A nanobody against a Rhodobacterales helix-turn-helix protein

The target was a helix-turn-helix domain-containing protein from Rhodobacterales, possibly a single domain of it.

Target sequence: MPKLNRFEWLKAVLQSADLNSSTKAVASALSVQFANDKTGQLNPSLKTLDEFLAGMSLATIKRCLKQLVEFGWLFRSEGRGAGNHTEYDFRAPAKIIPFRPKK

Starting nanobody: QVQLQESGGGLVQAGGSLRLSCAASGHSFGNYGMGWFRQAPGKEREFVGAISFGGRSTSYADSVKDRFTISRDNAKNTVYLEMNNLKPEDTAVYYCAASFLGDYGDIEEDEVDYWGQGTQVTVSS

The site spanned helical residues L46, K62, L65, K66 and V69, strand residues R76, S77 and Y88, and loop residues S45, E78, G79, R80, N84 and T86. Numbering runs sequentially along each chain, without an antibody scheme. All structures and binding changes here were predicted by computation, not observed. Each trial mutated the best nanobody so far, the parent, beginning with one that had no reliable docked position.

Trial 1. Carrying F100I in CDR3, the binder was predicted to bind less well than the parent. An aromatic ring gave way to a smaller, branched side chain, but neither version docked convincingly, so I could not point to a lost contact.

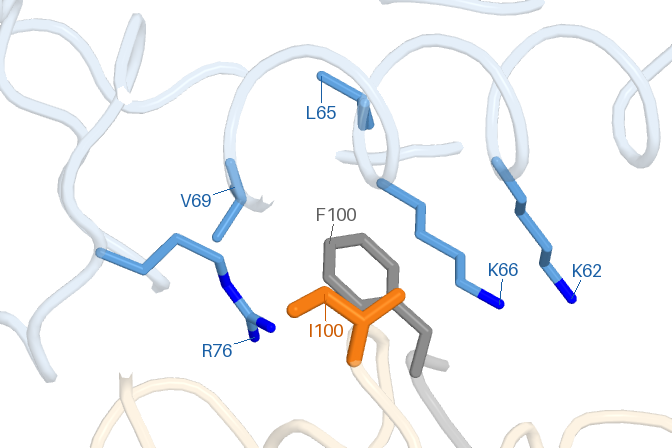
Close-up of F100I near target K62, L65, K66, V69 and R76, with the old side chain gray, the new one orange and target residues blue. Here and below, any dashes link polar atoms that lie close in one sampled model; the discussion ignores those that don't recur across predictions.

Trial 2. I'd call N31Y+L101V+D113L a loser for predicted binding. It put a ring into CDR1, and shortened a hydrophobic side chain and removed an acid in CDR3. The placement stayed uncertain, and no mutation could be singled out.

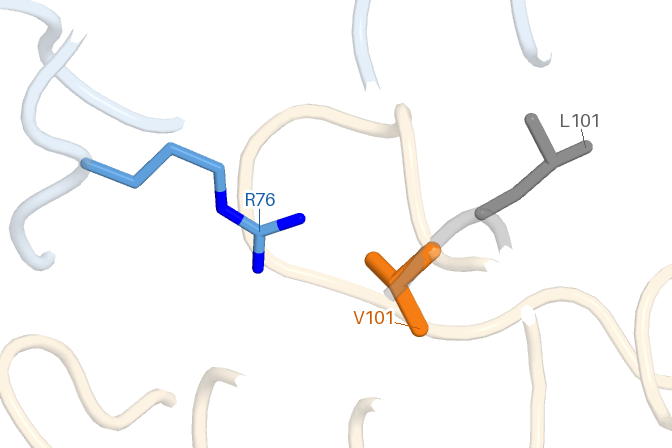
Close-up of L101V and target R76, with the old binder laid onto the new pose.

Trial 3. With N31K+R56E+Y114V included, the binder was expected to underperform the parent. Charge changed in CDR1 and CDR2, and CDR3 lost a ring, but there was no trustworthy interface to explain the drop.

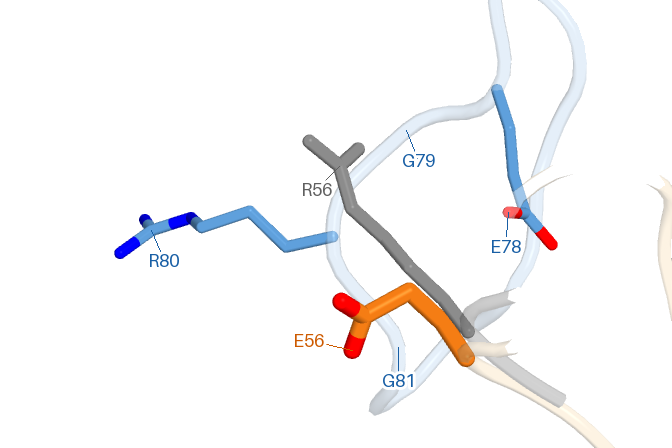
Close-up of R56E beside target E78, G79, R80 and G81.

Trial 4. For H27Q+S52R+D113M, predicted affinity fell below the parent's. Adding an arginine and removing an aspartate made the binder more positive, perhaps unhelpful against a basic target, though no dependable pose supported that guess.

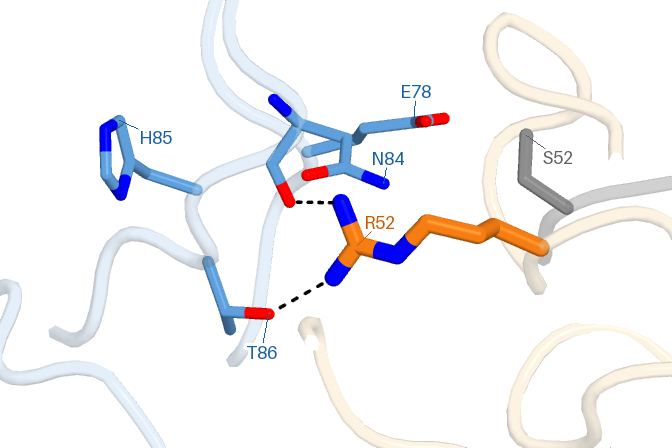
Close-up of S52R beside target E78, N84, H85 and T86.

Trial 5. Modelled binding of F100N+Y104K+D113A came out as a loss relative to the parent. CDR3 gave up aromatic bulk and an acid while gaining a lysine. The docking again left the cause open.

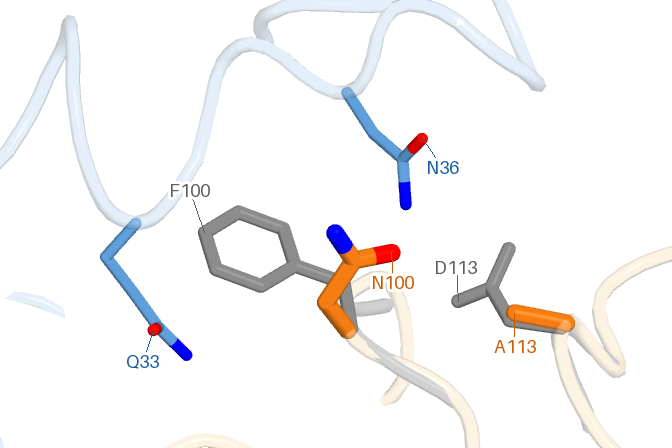
Close-up of F100N+D113A with target Q33 and N36, the old binder laid onto the new pose.

Trial 6. Against the parent, L101I was predicted to leave binding about unchanged. Exchanging one hydrophobic isomer for another in CDR3 did not settle the binder on the target.

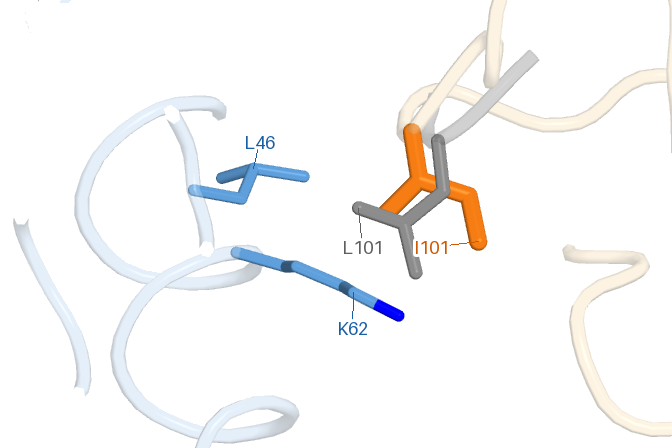
Close-up of L101I near target L46 and K62.

Trial 7. Carrying S28T+L101T+G102D, the binder improved in predicted binding and became the new parent. It now had a credible pose. In CDR3, the backbone of T101 hydrogen-bonded to target R76, while D102 lay against target L46 and hydrogen-bonded to its backbone. T28 in CDR1 only grazed target V69 and E70. The CDR3 pair looked the likelier source of the gain, but the mutations came together.

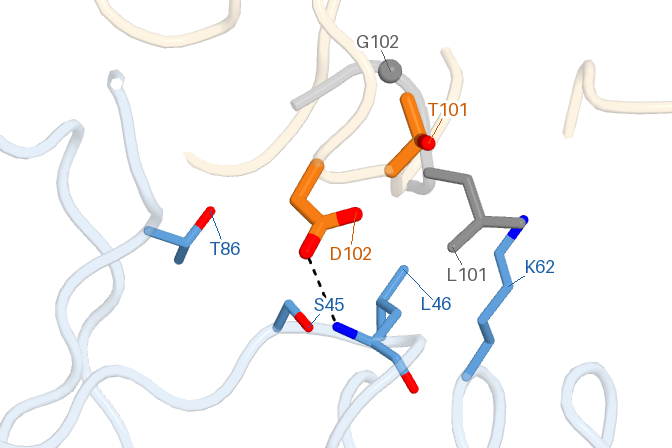
Close-up of L101T+G102D with target S45, L46, K62 and T86.

Trial 8. I'd count D102L a loser in the predictions. The aspartate's hydrogen bond and packing at target L46 gave way to an uncertain pose. Leucine is similar in size but cannot hydrogen-bond through its side chain, which suggested that this spot needed a polar group.

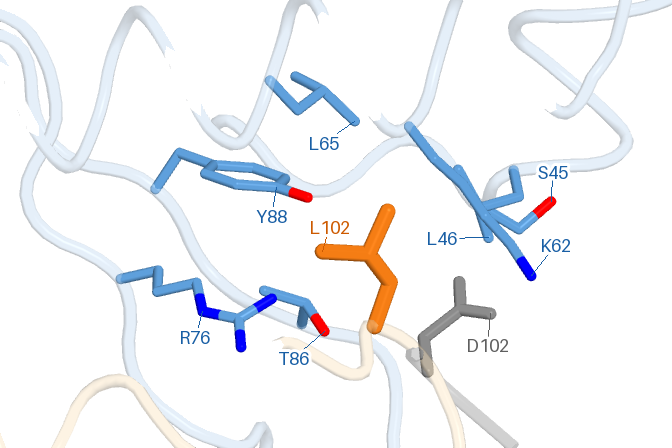
Close-up of D102L among target S45, L46, R76, T86 and Y88.

Trial 9. With Y32F+S52I+F100H, the binder was expected to fall far short of the parent. In the parent, Y32 had brushed target K66, and S52 in CDR2 had hydrogen-bonded to target E78. F100 had rested on target L65, K66, V69 and R76, its backbone bonded to target K62. The variant had no reliable pose. Putting a smaller, polar ring on that greasy patch could have been responsible, as could losing the serine hydroxyl.

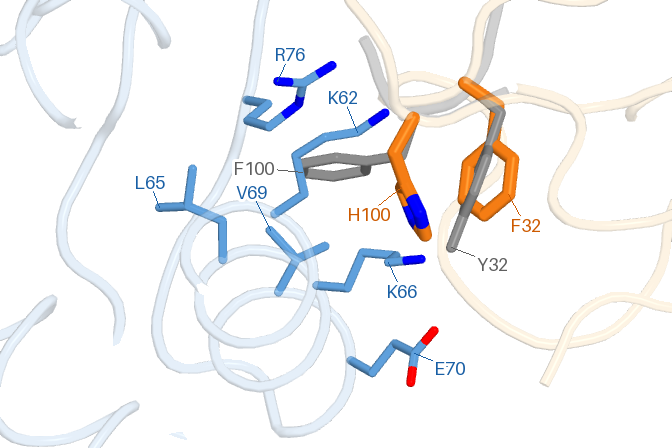
Close-up of Y32F+F100H with target K62, L65, K66, V69 and R76, the variant laid onto the earlier design's pose.

Trial 10. R56Q retained about the parent's predicted affinity and was not kept. The CDR2 arginine had hydrogen-bonded to the backbone of target E78 and G79 and packed against E78 and the like-charged R80. Glutamine kept only the E78 packing, while binder S57 gained a hydrogen bond to target N84. That bond and relief from repulsion may have offset the losses.

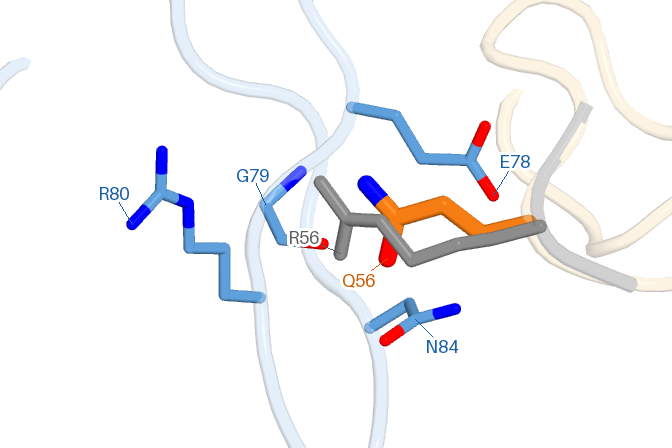
Close-up of R56Q with target E78, G79, R80 and N84.

Trial 11. For F53Y, the computed result was a loss of binding relative to the parent. The CDR2 phenylalanine had lain across target R76, S77, E78 and T86, whereas the tyrosine variant could not be placed with confidence. I inferred that the added hydroxyl lacked room or a partner.

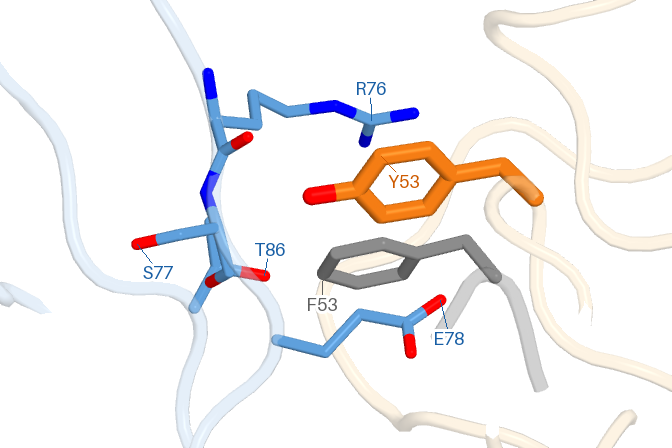
Close-up of F53Y against target R76, S77, E78 and T86.

Trial 12. F100W was predicted to make a better binder than the parent, and it was carried forward. Tryptophan kept the phenylalanine's contacts and also packed against target K62. The broader ring probably covered more of target L65, V69 and the aliphatic stems of the surrounding basic residues. Binder D102 gained a salt bridge to target R76 and a hydrogen bond to target T86, while binder N31 left target V69 and binder D113 lost its salt bridge to target K66.

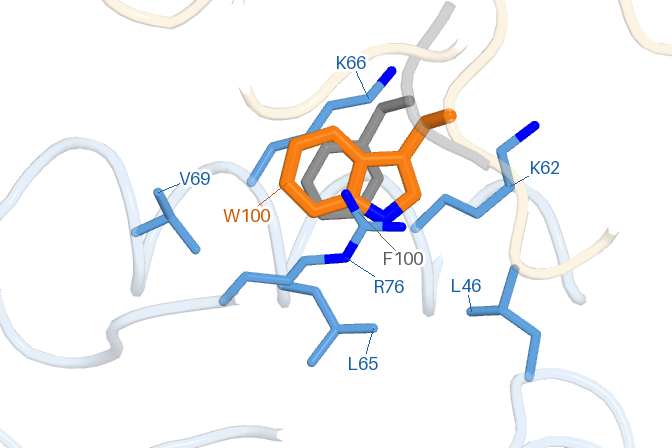
Close-up of F100W with target K62, L65, K66, V69 and R76.

Trial 13. Carrying F53M, the binder was essentially unchanged in modelled binding, so the parent stood. Methionine still covered target R76, S77 and E78, though the contact with T86 went, as did the salt bridge from binder D102 to target R76. Taken with F53Y, this suggested that a nonpolar side chain mattered more here than a ring.

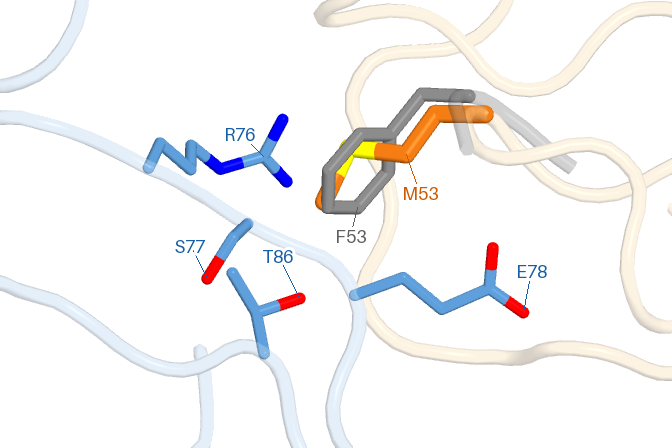
Close-up of F53M against target R76, S77, E78 and T86.

Trial 14. I'd call G54S+S99E+Y104T a winner by a large predicted margin, and it became the parent. In CDR3, S99 had made no lasting contact, whereas E99 formed a salt bridge with target K62. Y104 had packed on target E78 and hydrogen-bonded to T86; the smaller T104 merely skimmed target N84, and the backbone of binder D103 now bonded to T86. In CDR2, S54 packed against target E78 in place of the glycine's backbone bond. Binder S52 and F53 lost touch with E78, and the bridge from binder D102 to target R76 disappeared. The new charge pair was an appealing explanation, but it was not tested alone.

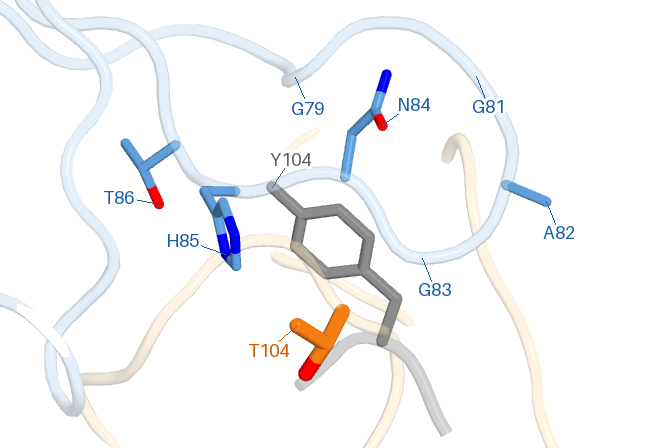
Close-up of Y104T by target G79, G81, N84, H85 and T86.

Trial 15. With F53Y+W100E+D113Y included, the binder was expected to underperform the parent badly, and its pose became unreliable. F53 had packed on target R76, S77 and T86, and W100 on target K62, L65, K66 and R76. D113 had been paired with target K66 again. Replacing the large ring with a carboxylate was probably costly, but F53Y had already scored poorly alone and tyrosine could not make the salt bridge.

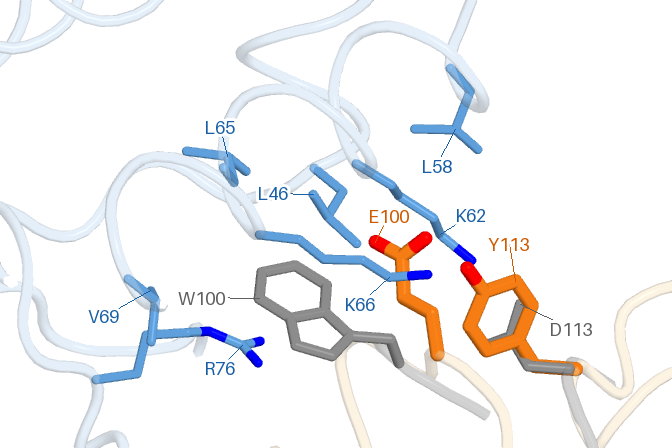
Close-up of W100E+D113Y with target K62, L65, K66, V69 and R76, the variant laid onto the earlier design's pose.

Trial 16. With D102Y, predicted affinity dropped far below the parent's. The aspartate had nestled against target S45 and L46, hydrogen-bonding to the L46 backbone and to T86. With tyrosine, no convincing pose remained. As with leucine, losing the compact carboxylate was the likely problem, perhaps compounded here by bulk.

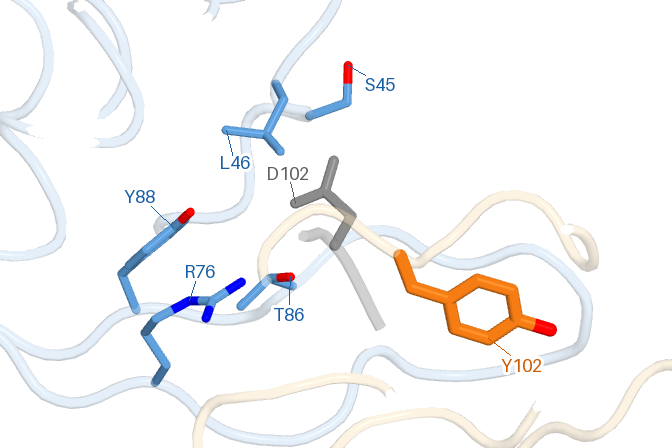
Close-up of D102Y with target S45, L46, R76, T86 and Y88, the variant laid onto the earlier design's pose.

Trial 17. Computed binding of S57G+G105A+D113E was on a par with the parent, which was retained. Binder positions 57 in CDR2 and 105 in CDR3 made no persistent target contact before or after. E113 preserved the salt bridge to target K66, so either acid seemed able to reach it.

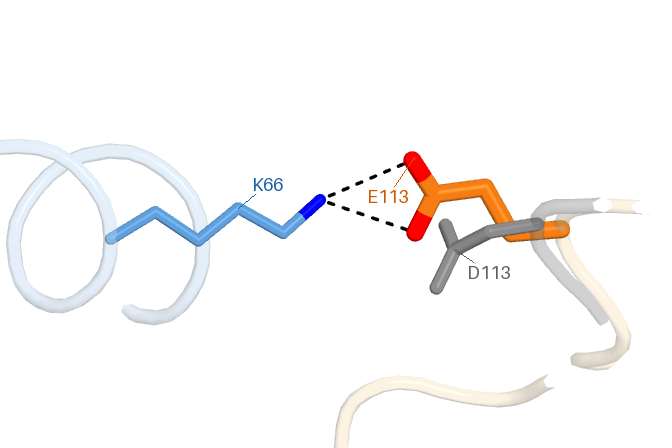
Close-up of D113E and target K66.

The best design overall came from trial 14 and carried S28T+G54S+S99E+F100W+L101T+G102D+Y104T. It was predicted to bind far better than the start, with moderate confidence in its interface.

Final nanobody: QVQLQESGGGLVQAGGSLRLSCAASGHTFGNYGMGWFRQAPGKEREFVGAISFSGRSTSYADSVKDRFTISRDNAKNTVYLEMNNLKPEDTAVYYCAAEWTDDTGDIEEDEVDYWGQGTQVTVSS

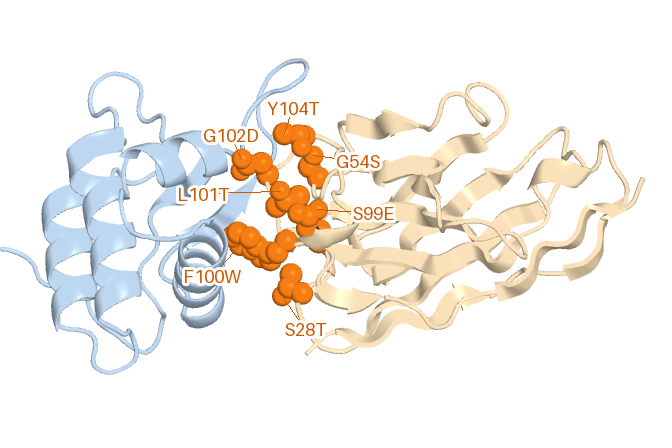
The whole final complex, with the target pale blue, the binder pale orange and side chains that differ from the start as orange spheres.

The predictions favored an interface led by CDR3, with the firmest evidence at binder positions 100 and 102. Position 100 wanted a large aromatic, tryptophan over phenylalanine, lying on target K62, L65, K66 and R76. Position 102 wanted a compact hydrogen-bonding acid, aspartate, facing the target's L46 backbone and T86. Binder E99 and an acid at 113 complemented target K62 and K66, although neither was tested in isolation. The backbones of binder N31 and T101 held target R76, and that of binder D103 held target T86.

In CDR2, the predictions favored phenylalanine or methionine at position 53 against the target's R76–S77 strand, while position 56 accepted arginine or glutamine near target E78. They argued against tyrosine at binder position 53, leucine or tyrosine at 102, and smaller or polar residues at 100, though the polar ones were tried only alongside other mutations.